Substitutions in a minibinder against an actinomycete Aha1-like protein

The target was an Activator of Hsp90 ATPase homologue 1/2-like C-terminal domain-containing protein from Actinomycetes, possibly represented here by a single domain. Its binding site combined a helical stretch rich in small residues with a neighbouring patch of aromatic and methionine side chains.

Target sequence: MSHHPKESTVPVTSIDKNVDDHSIVVTSDFPAPVERIWQLWSDPRQLEQWWGPPTYPATVSDFDFVPGGRVGYFMTSPEGEKYGGLWTLDSIEAPHRLTFQDAFADDSGNPAEGMPVGTCVVELTERDGGTRMVTTTTYGSAEDLAKVVGMGMEEGLTGAIGQIDDILAAEAA

Starting design, a 73-residue minibinder: MTEEQRALLKKIVDKFFSPPYRAYEMSLPDEKIRSYFENFDFEEFENVDFSPEFRAYYDEMRRLFEEFKELLR

The two are predicted to dock like this:
């Protein structure tokens, strides 16, 4: 078992870390078509609805959604402080596959020095009328993986993915 | 959680978590917060040859997590 040791919460069904590959693989299932899940990634107003935790809402400030493009975002604290992030897009194979590097951003919107950079692969496949989403995030070293795990990345990602289910549930109502 | 437990939690989160994850963790129900710290697996990386600086960082994190788990008992 992934060890399902962590009781999966809908929609996340497993989380697998591989120290030798420096990777985290999160598998999620949604009761919505692949094209609908793709929109949650590919439309900046929809990405904003889930990419940040509710207490630190995300704002997508730049959205050049093409290979080699950049997606700039920031999360805003309750006190109004902003914490930036940056995707650098590698490949886009709509509506099934997206790859990008995800970095913490400095005040200038560039990757923050000394912080881990993750290479993320998002794969969407049809499953029984719904969608299976597999996100694989790979770091440059096991040390970088250990750092992001200790910083709460796993909980942040699964919490964000959980918001997708809320969005889909609201539409079905 | 008690005031003392929350103070130590905040110290740990402020020191090690990125700010957005810091706020997210602090917003969870107490049960989920306790579960996170009780289940964090420092042995997962035991065989990794960390840099000396990161080893010190990771050892301090382990020490504070254990202190918090002791306070939760």
């Amino acid at each position: 078992m992934s060890h399902h040791p962590k009781e999966s919460t809908v929609p996340v069904t497993s989380i697998d870390k591989n120290v030798d590959d420096h990777s985290i693989v999160v598998t999620s299932d949604f009761p919505a078509p692949v094209e609908r899940i793709w929109q949650l990634w590919s439309d900046p107003r929809q990405l904003e609805q889930w990419w940040g935790p509710p207490t630190y809402p995300a704002t997508v400030s730049d959205f050049d959604f093409v290979p080699g493009g950049r997606v700039g975002y920031f999360m805003t604290s309750p006190e109004g402080e902003k914490y930036g992030g940056l995707w650098t897009l590698d490949s886009i194979e709509a509506p099934h596959r997206l790859t990008f590097q995800d970095a913490f951003a400095d005040d200038s919107g560039n990757p923050a020095e000394g912080m881990p950079v993750g290479t993320c692969v998002v794969e969407l496949t049809e499953r029984d009328g719904g969608t299976r989403m597999v996100t694989t995030t790979t770091y440059g070293s096991a040390e970088d993986l250990a750092k992001v795990v200790g910083m709460g990345m796993e909980e942040g990602l699964t919490g964000a993915i959980g918001q997708i289910d809320d969005i889909l549930a609201a539409e079905a109502a | 959680m008690t005031e003392e437990q929350r103070a130590l939690l905040k110290k740990i989160v402020d020191k090690f978590f990125s700010p957005p994850y810091r706020a997210y963790e602090m917003s969870l129900p107490d049960e989920k917060i306790r579960s996170y710290f009780e289940n964090f697996d420092f042995e997962e990386f035991e065989n990794v040859d960390f840099s000396p600086e990161f080893r010190a960082y990771y050892d301090e994190m382990r020490r504070l997590f254990e202190e918090f788990k002791e306070l939760l008992r």

The target's helical stretch ran from A142 to G159, with a break at G152, and the patch comprised Y56, M75, Y83 and F104. Each candidate was made from the best design so far, called the template. All structures and outcomes described here were computed, and none was measured in an experiment.

The first candidate combined P20K and V48A. P20, in the binder's second helix, had rested against target Y56, M75 and Y83, while the loop residue V48 had touched target A142. The pair was predicted to destabilize the complex. The lysine kept M75 and reached target F104 but left both tyrosines, and the alanine only grazed the target. A compact proline probably suited the aromatic patch better, though either substitution could have been responsible.

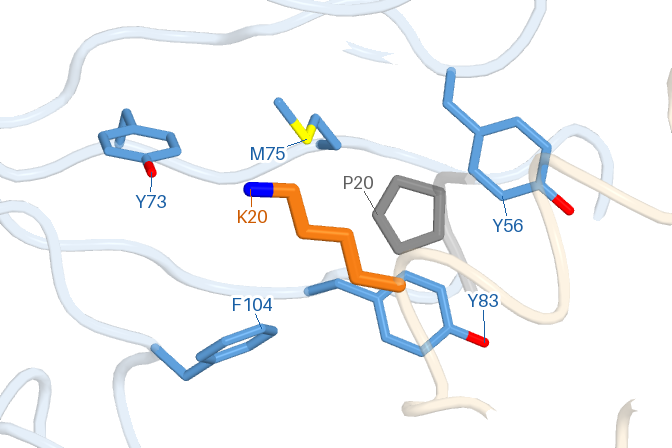
Binder P20K beside target Y56, M75, Y83 and F104, with the old side chain in gray, the new one in orange and target residues in blue. Throughout, dashed lines are the polar contacts of just the one model drawn; the discussion ignores those that don't recur across predictions.

The second candidate paired P20I, at the same patch, with S51N, which replaced a loop serine hydrogen-bonded to target E143. The predicted effect was strongly negative. No reliable bound arrangement emerged, so contacts could not show which substitution mattered.

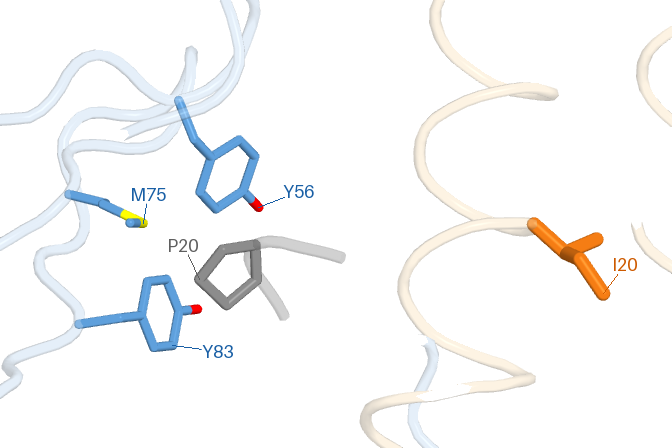
Binder P20I, overlaid on the template's pose, with target Y56, M75 and Y83.

Next came K32N and F54Q. Binder K32, in the third helix, had no lasting contact with the target, whereas F54, in the fourth, had lain across target E143, A146 and K147. This candidate was heavily disfavored by the calculation. The glutamine retained only E143, binder Y58 came against A146, and the asparagine stayed clear of the target. Losing a broad nonpolar cover for the target helix was the likelier cause.

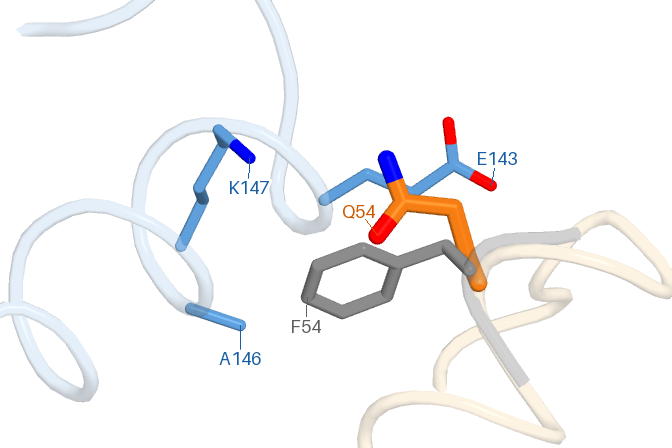
Binder F54Q with target E143, A146 and K147.

The fourth candidate carried Y21Q and F50Y. Binder Y21, in the second helix, had touched target G152, M153 and G156, and the loop residue F50 had met target E143 and A146. By the model, the result was much less likely to bind. The glutamine touched just M151 and G152 on the target, and the new tyrosine lost A146. Both positions became more polar without gaining hydrogen bonds to the target, which may have left the lost packing uncompensated.

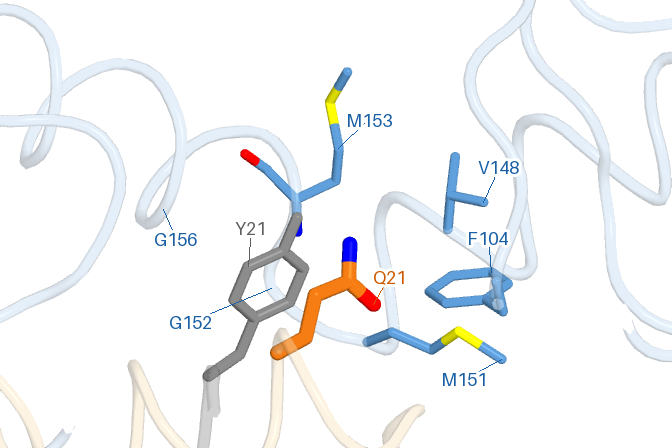
Binder Y21Q with target M151, G152, M153 and G156.

S18I and F45V altered two binder loops. The backbone of S18 had formed a hydrogen bond with that of target M151, and F45 had nestled among target V19, L145 and A146. Together they were predicted to be highly deleterious. The model could not place the binder with confidence, leaving the cause open, although valine has much less reach than phenylalanine.

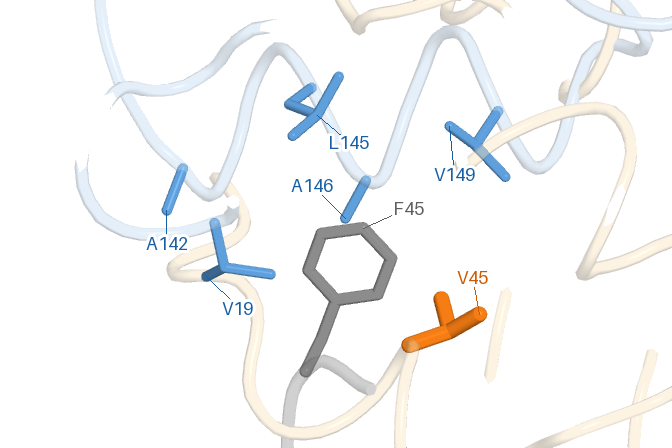
Binder F45V, overlaid on the template's pose, with target V19, L145, A146 and V149.

The sixth candidate introduced P20L and Y58S, replacing the proline on the aromatic patch and a fourth-helix tyrosine that had only brushed target A146. The calculation disfavored it. The leucine touched target Y73 and M75 but gave up Y56 and Y83, and the serine made no persistent contact. As with lysine, the larger side chain seemed unable to reproduce the fit of the proline ring.

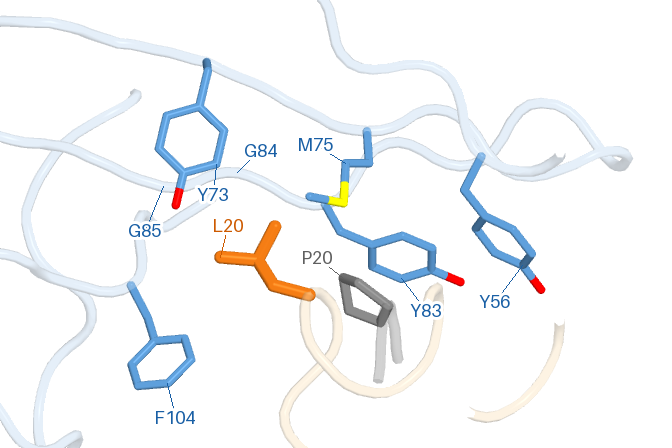
Binder P20L with target Y56, Y73, M75 and Y83.

P19M and F54K followed. Binder P19, at the start of the second helix, had touched target Y83, and F54 had covered target E143, A146 and K147. The substitutions were predicted to destabilize the complex greatly, and no dependable pose was found. Proline often suits a helix's first turn, and a lysine near target K147 might be repelled, but no contacts were available to test either idea.

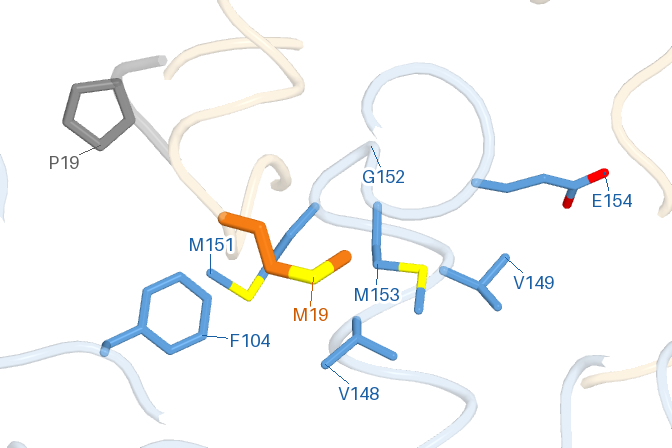
Binder P19M, overlaid on the template's pose, with target F104, M151, G152 and M153.

The eighth candidate, still built on the starting design, changed adjacent loop residues through F17L and S18Y. Binder F17 had leaned on target M151 and G152, while S18 had offered its backbone hydrogen bond to M151. The predicted effect was positive, and this became the template, carrying both substitutions forward. The leucine kept M151. The tyrosine preserved the backbone bond and added contacts with target M75, Y83, F104 and M151. Its ring plausibly filled space between the patch and the helical stretch that serine had left empty, although it was never tried without F17L.

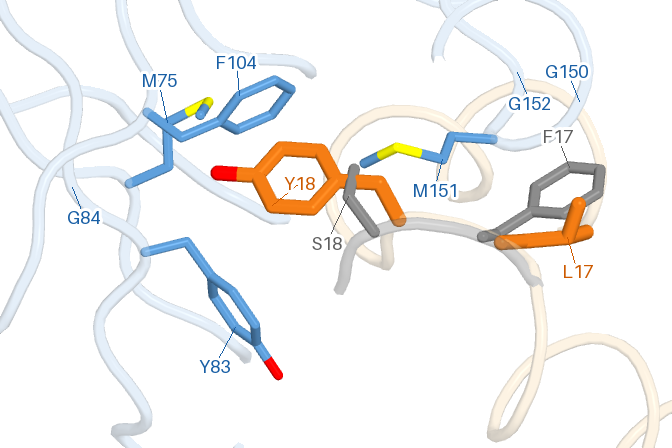
Binder S18Y and F17L with target M75, Y83, F104, M151 and G152.

The ninth candidate added F16I and E44K. Binder F16, in the first helix, had skimmed target G150 and M151. The loop residue E44 had touched target V19 and formed a salt bridge with target K17. The combination was predicted to be deleterious. The isoleucine remained marginal, while the lysine kept both neighbours and hydrogen-bonded to the backbone of K17. That bond probably did not repay the exchange of opposite charges for like ones.

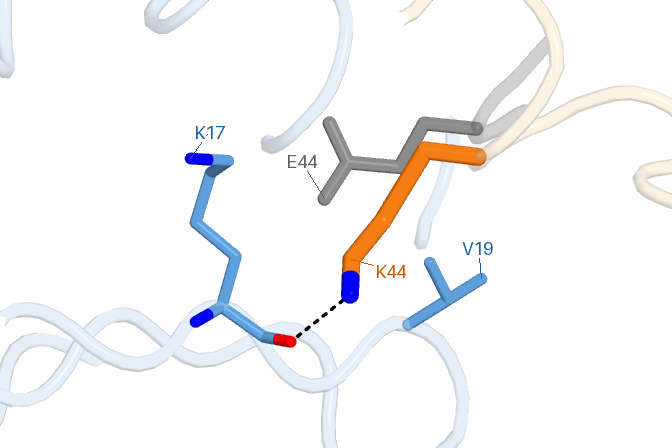
Binder E44K with target K17 and V19.

Y21H and M61N came next. In this template, binder Y21 had touched target F104, M151, G152, M153 and G156, and M61, in the fourth helix, had rested on target G150. The calculation strongly disfavored the pair. The histidine hydrogen-bonded to the backbone of M151 and G152 but covered less of the site, and the asparagine scarcely reached G150. Binder P19 also lost target Y56, and binder Y57 lost target K147. The new bonds apparently could not offset this wider loosening.

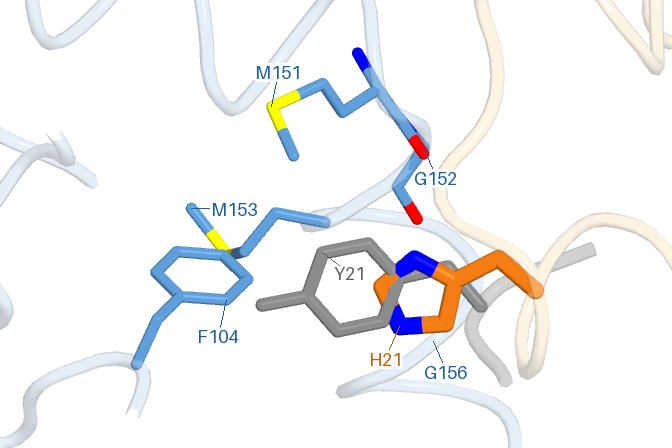
Binder Y21H with target F104, M151, G152, M153 and G156.

In the eleventh candidate, F45V and V48F exchanged two side chains within one binder loop. F45 had contacted target V19, L145, A146 and V149, and V48 had met target A142. By the model, binding became far less likely. The new phenylalanine reached V19 and A142, but the valine hardly touched V19, and binder F40 lost target V149 and G150. An aromatic ring at position 48 seemingly could not stand in for one at 45.

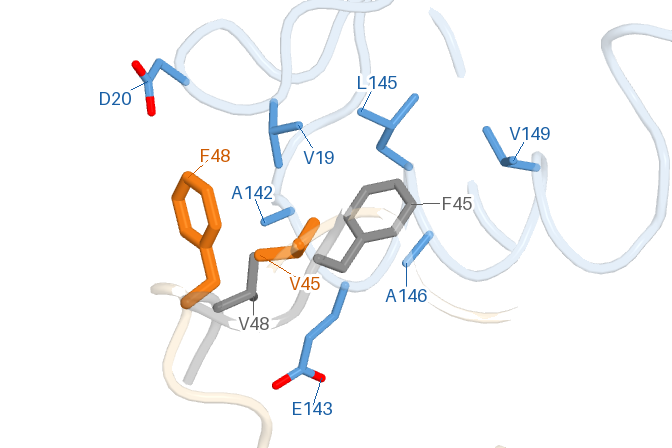
Binder F45V and V48F with target V19, A142, L145, A146 and V149.

E44A and F45D changed the same loop, at the salt bridge to target K17 and the ring lying among target V19, L145, A146 and V149. Their predicted effect was negative. The alanine had no stable contact, and the aspartate only grazed V19. A short, charged side chain was probably a poor match for this nonpolar surface, though the contacts did not explain why the penalty was smaller than in the preceding candidate.

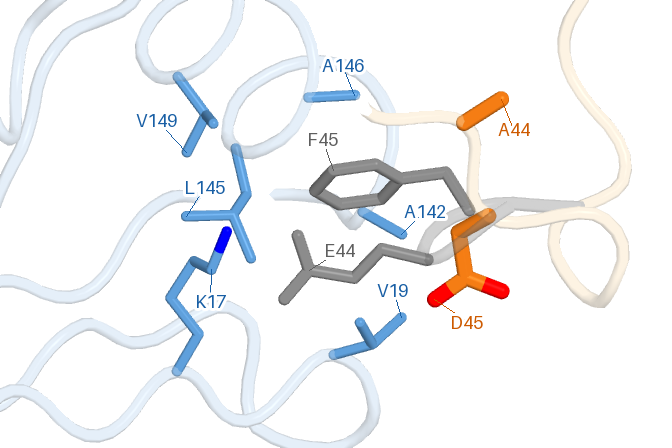
Binder F45D and E44A with target K17, V19, L145, A146 and V149.

The thirteenth candidate placed P19L and Y24F in the second helix. Binder P19 had touched target Y56 and Y83. Y24 had lain against target P53, P54, G159 and Q163, with hydrogen bonds to Q163 and the backbone of G159. A large destabilization was predicted, with no trustworthy pose to inspect. Phenylalanine lacks tyrosine's hydroxyl and leucine lacks proline's rigidity, so either loss might have contributed.

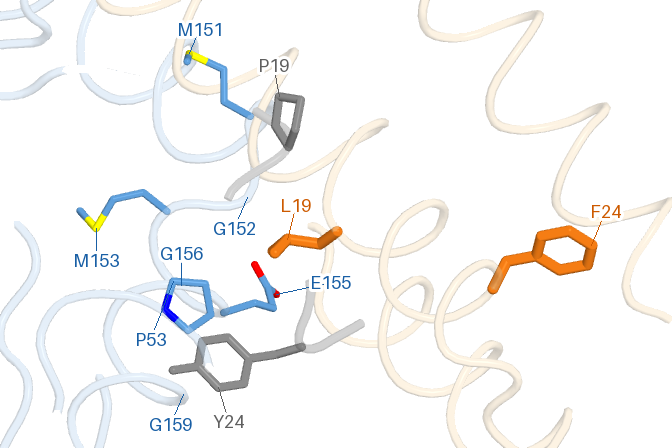
Binder Y24F and P19L, overlaid on the template's pose, with target P53, E155, G156 and G159.

K32I and M61L replaced a third-helix lysine that had no regular target partner and the methionine resting on target G150. This candidate was predicted to be severely deleterious. Its placement was too uncertain for contacts to explain why. Branched leucine may have fitted less well than flexible methionine, or isoleucine may have disturbed the binder itself.

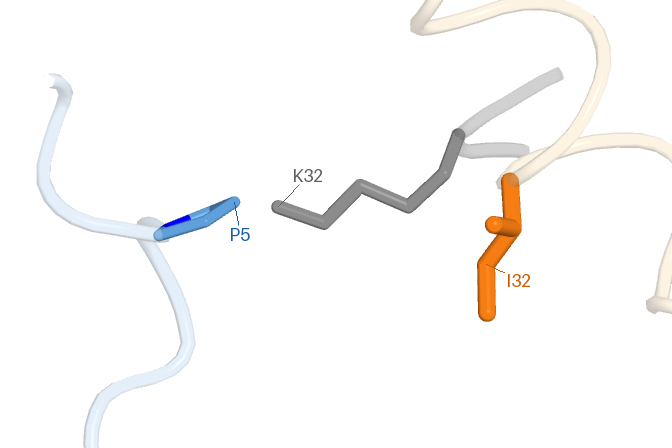
Binder K32I, overlaid on the template's pose, with target P5.

The fifteenth candidate combined Y21N and M61Q. Binder Y21 had spread over target F104, M151, G152, M153 and G156, and M61 had touched target G150. The pair was predicted to stabilize the complex, and both substitutions were kept. The asparagine hydrogen-bonded to the backbone of M151 and G152, and the glutamine to that of G150. Glycine leaves its backbone accessible, so polar groups of suitable reach could plausibly replace packing here. Histidine at 21 had made similar bonds, but its partner, asparagine at 61, was one methylene shorter than glutamine, while glutamine at 21 had made no such bonds. Geometry therefore seemed to matter more than polarity alone, although neither substitution was isolated.

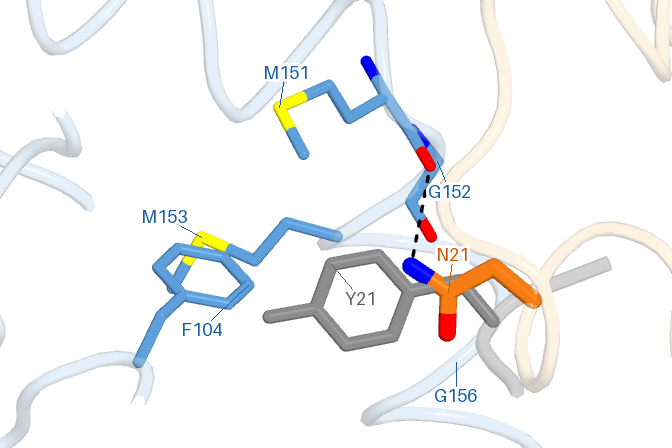
Binder Y21N with target F104, M151, G152, M153 and G156.

That candidate was the best overall. With F17L, S18Y, Y21N and M61Q, it was strongly favored by the calculation over the starting design, and its interface was modelled with confidence.

Final design: MTEEQRALLKKIVDKFLYPPNRAYEMSLPDEKIRSYFENFDFEEFENVDFSPEFRAYYDEQRRLFEEFKELLR

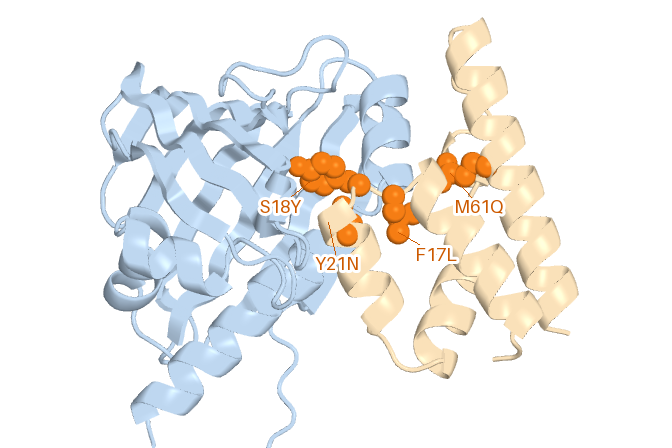
The whole final complex, with the target in pale blue, the binder in pale orange and the side chains that differ from the start as orange spheres.

Against the target's aromatic patch, the predictions favored a binder with tyrosine at 18, leucine beside it at 17, and prolines at 19 and 20. Along the backbone of target G150 to G152, they favored amides of matched length, asparagine at 21 together with glutamine at 61. The preferred design also covered the helical stretch with binder F40, F45, F50 and F54, supported by V48, and kept Y24 and Y36 near target E155. Its other polar anchors were binder E44, paired with target K17, and binder S51, bonded to target E143.

The predictions disfavored candidates that replaced either proline, put small or polar residues at binder 45 or 54, removed the negative charge at 44, or carried asparagine or leucine at 61. Because every candidate held two substitutions, these preferences for single positions remained inferences.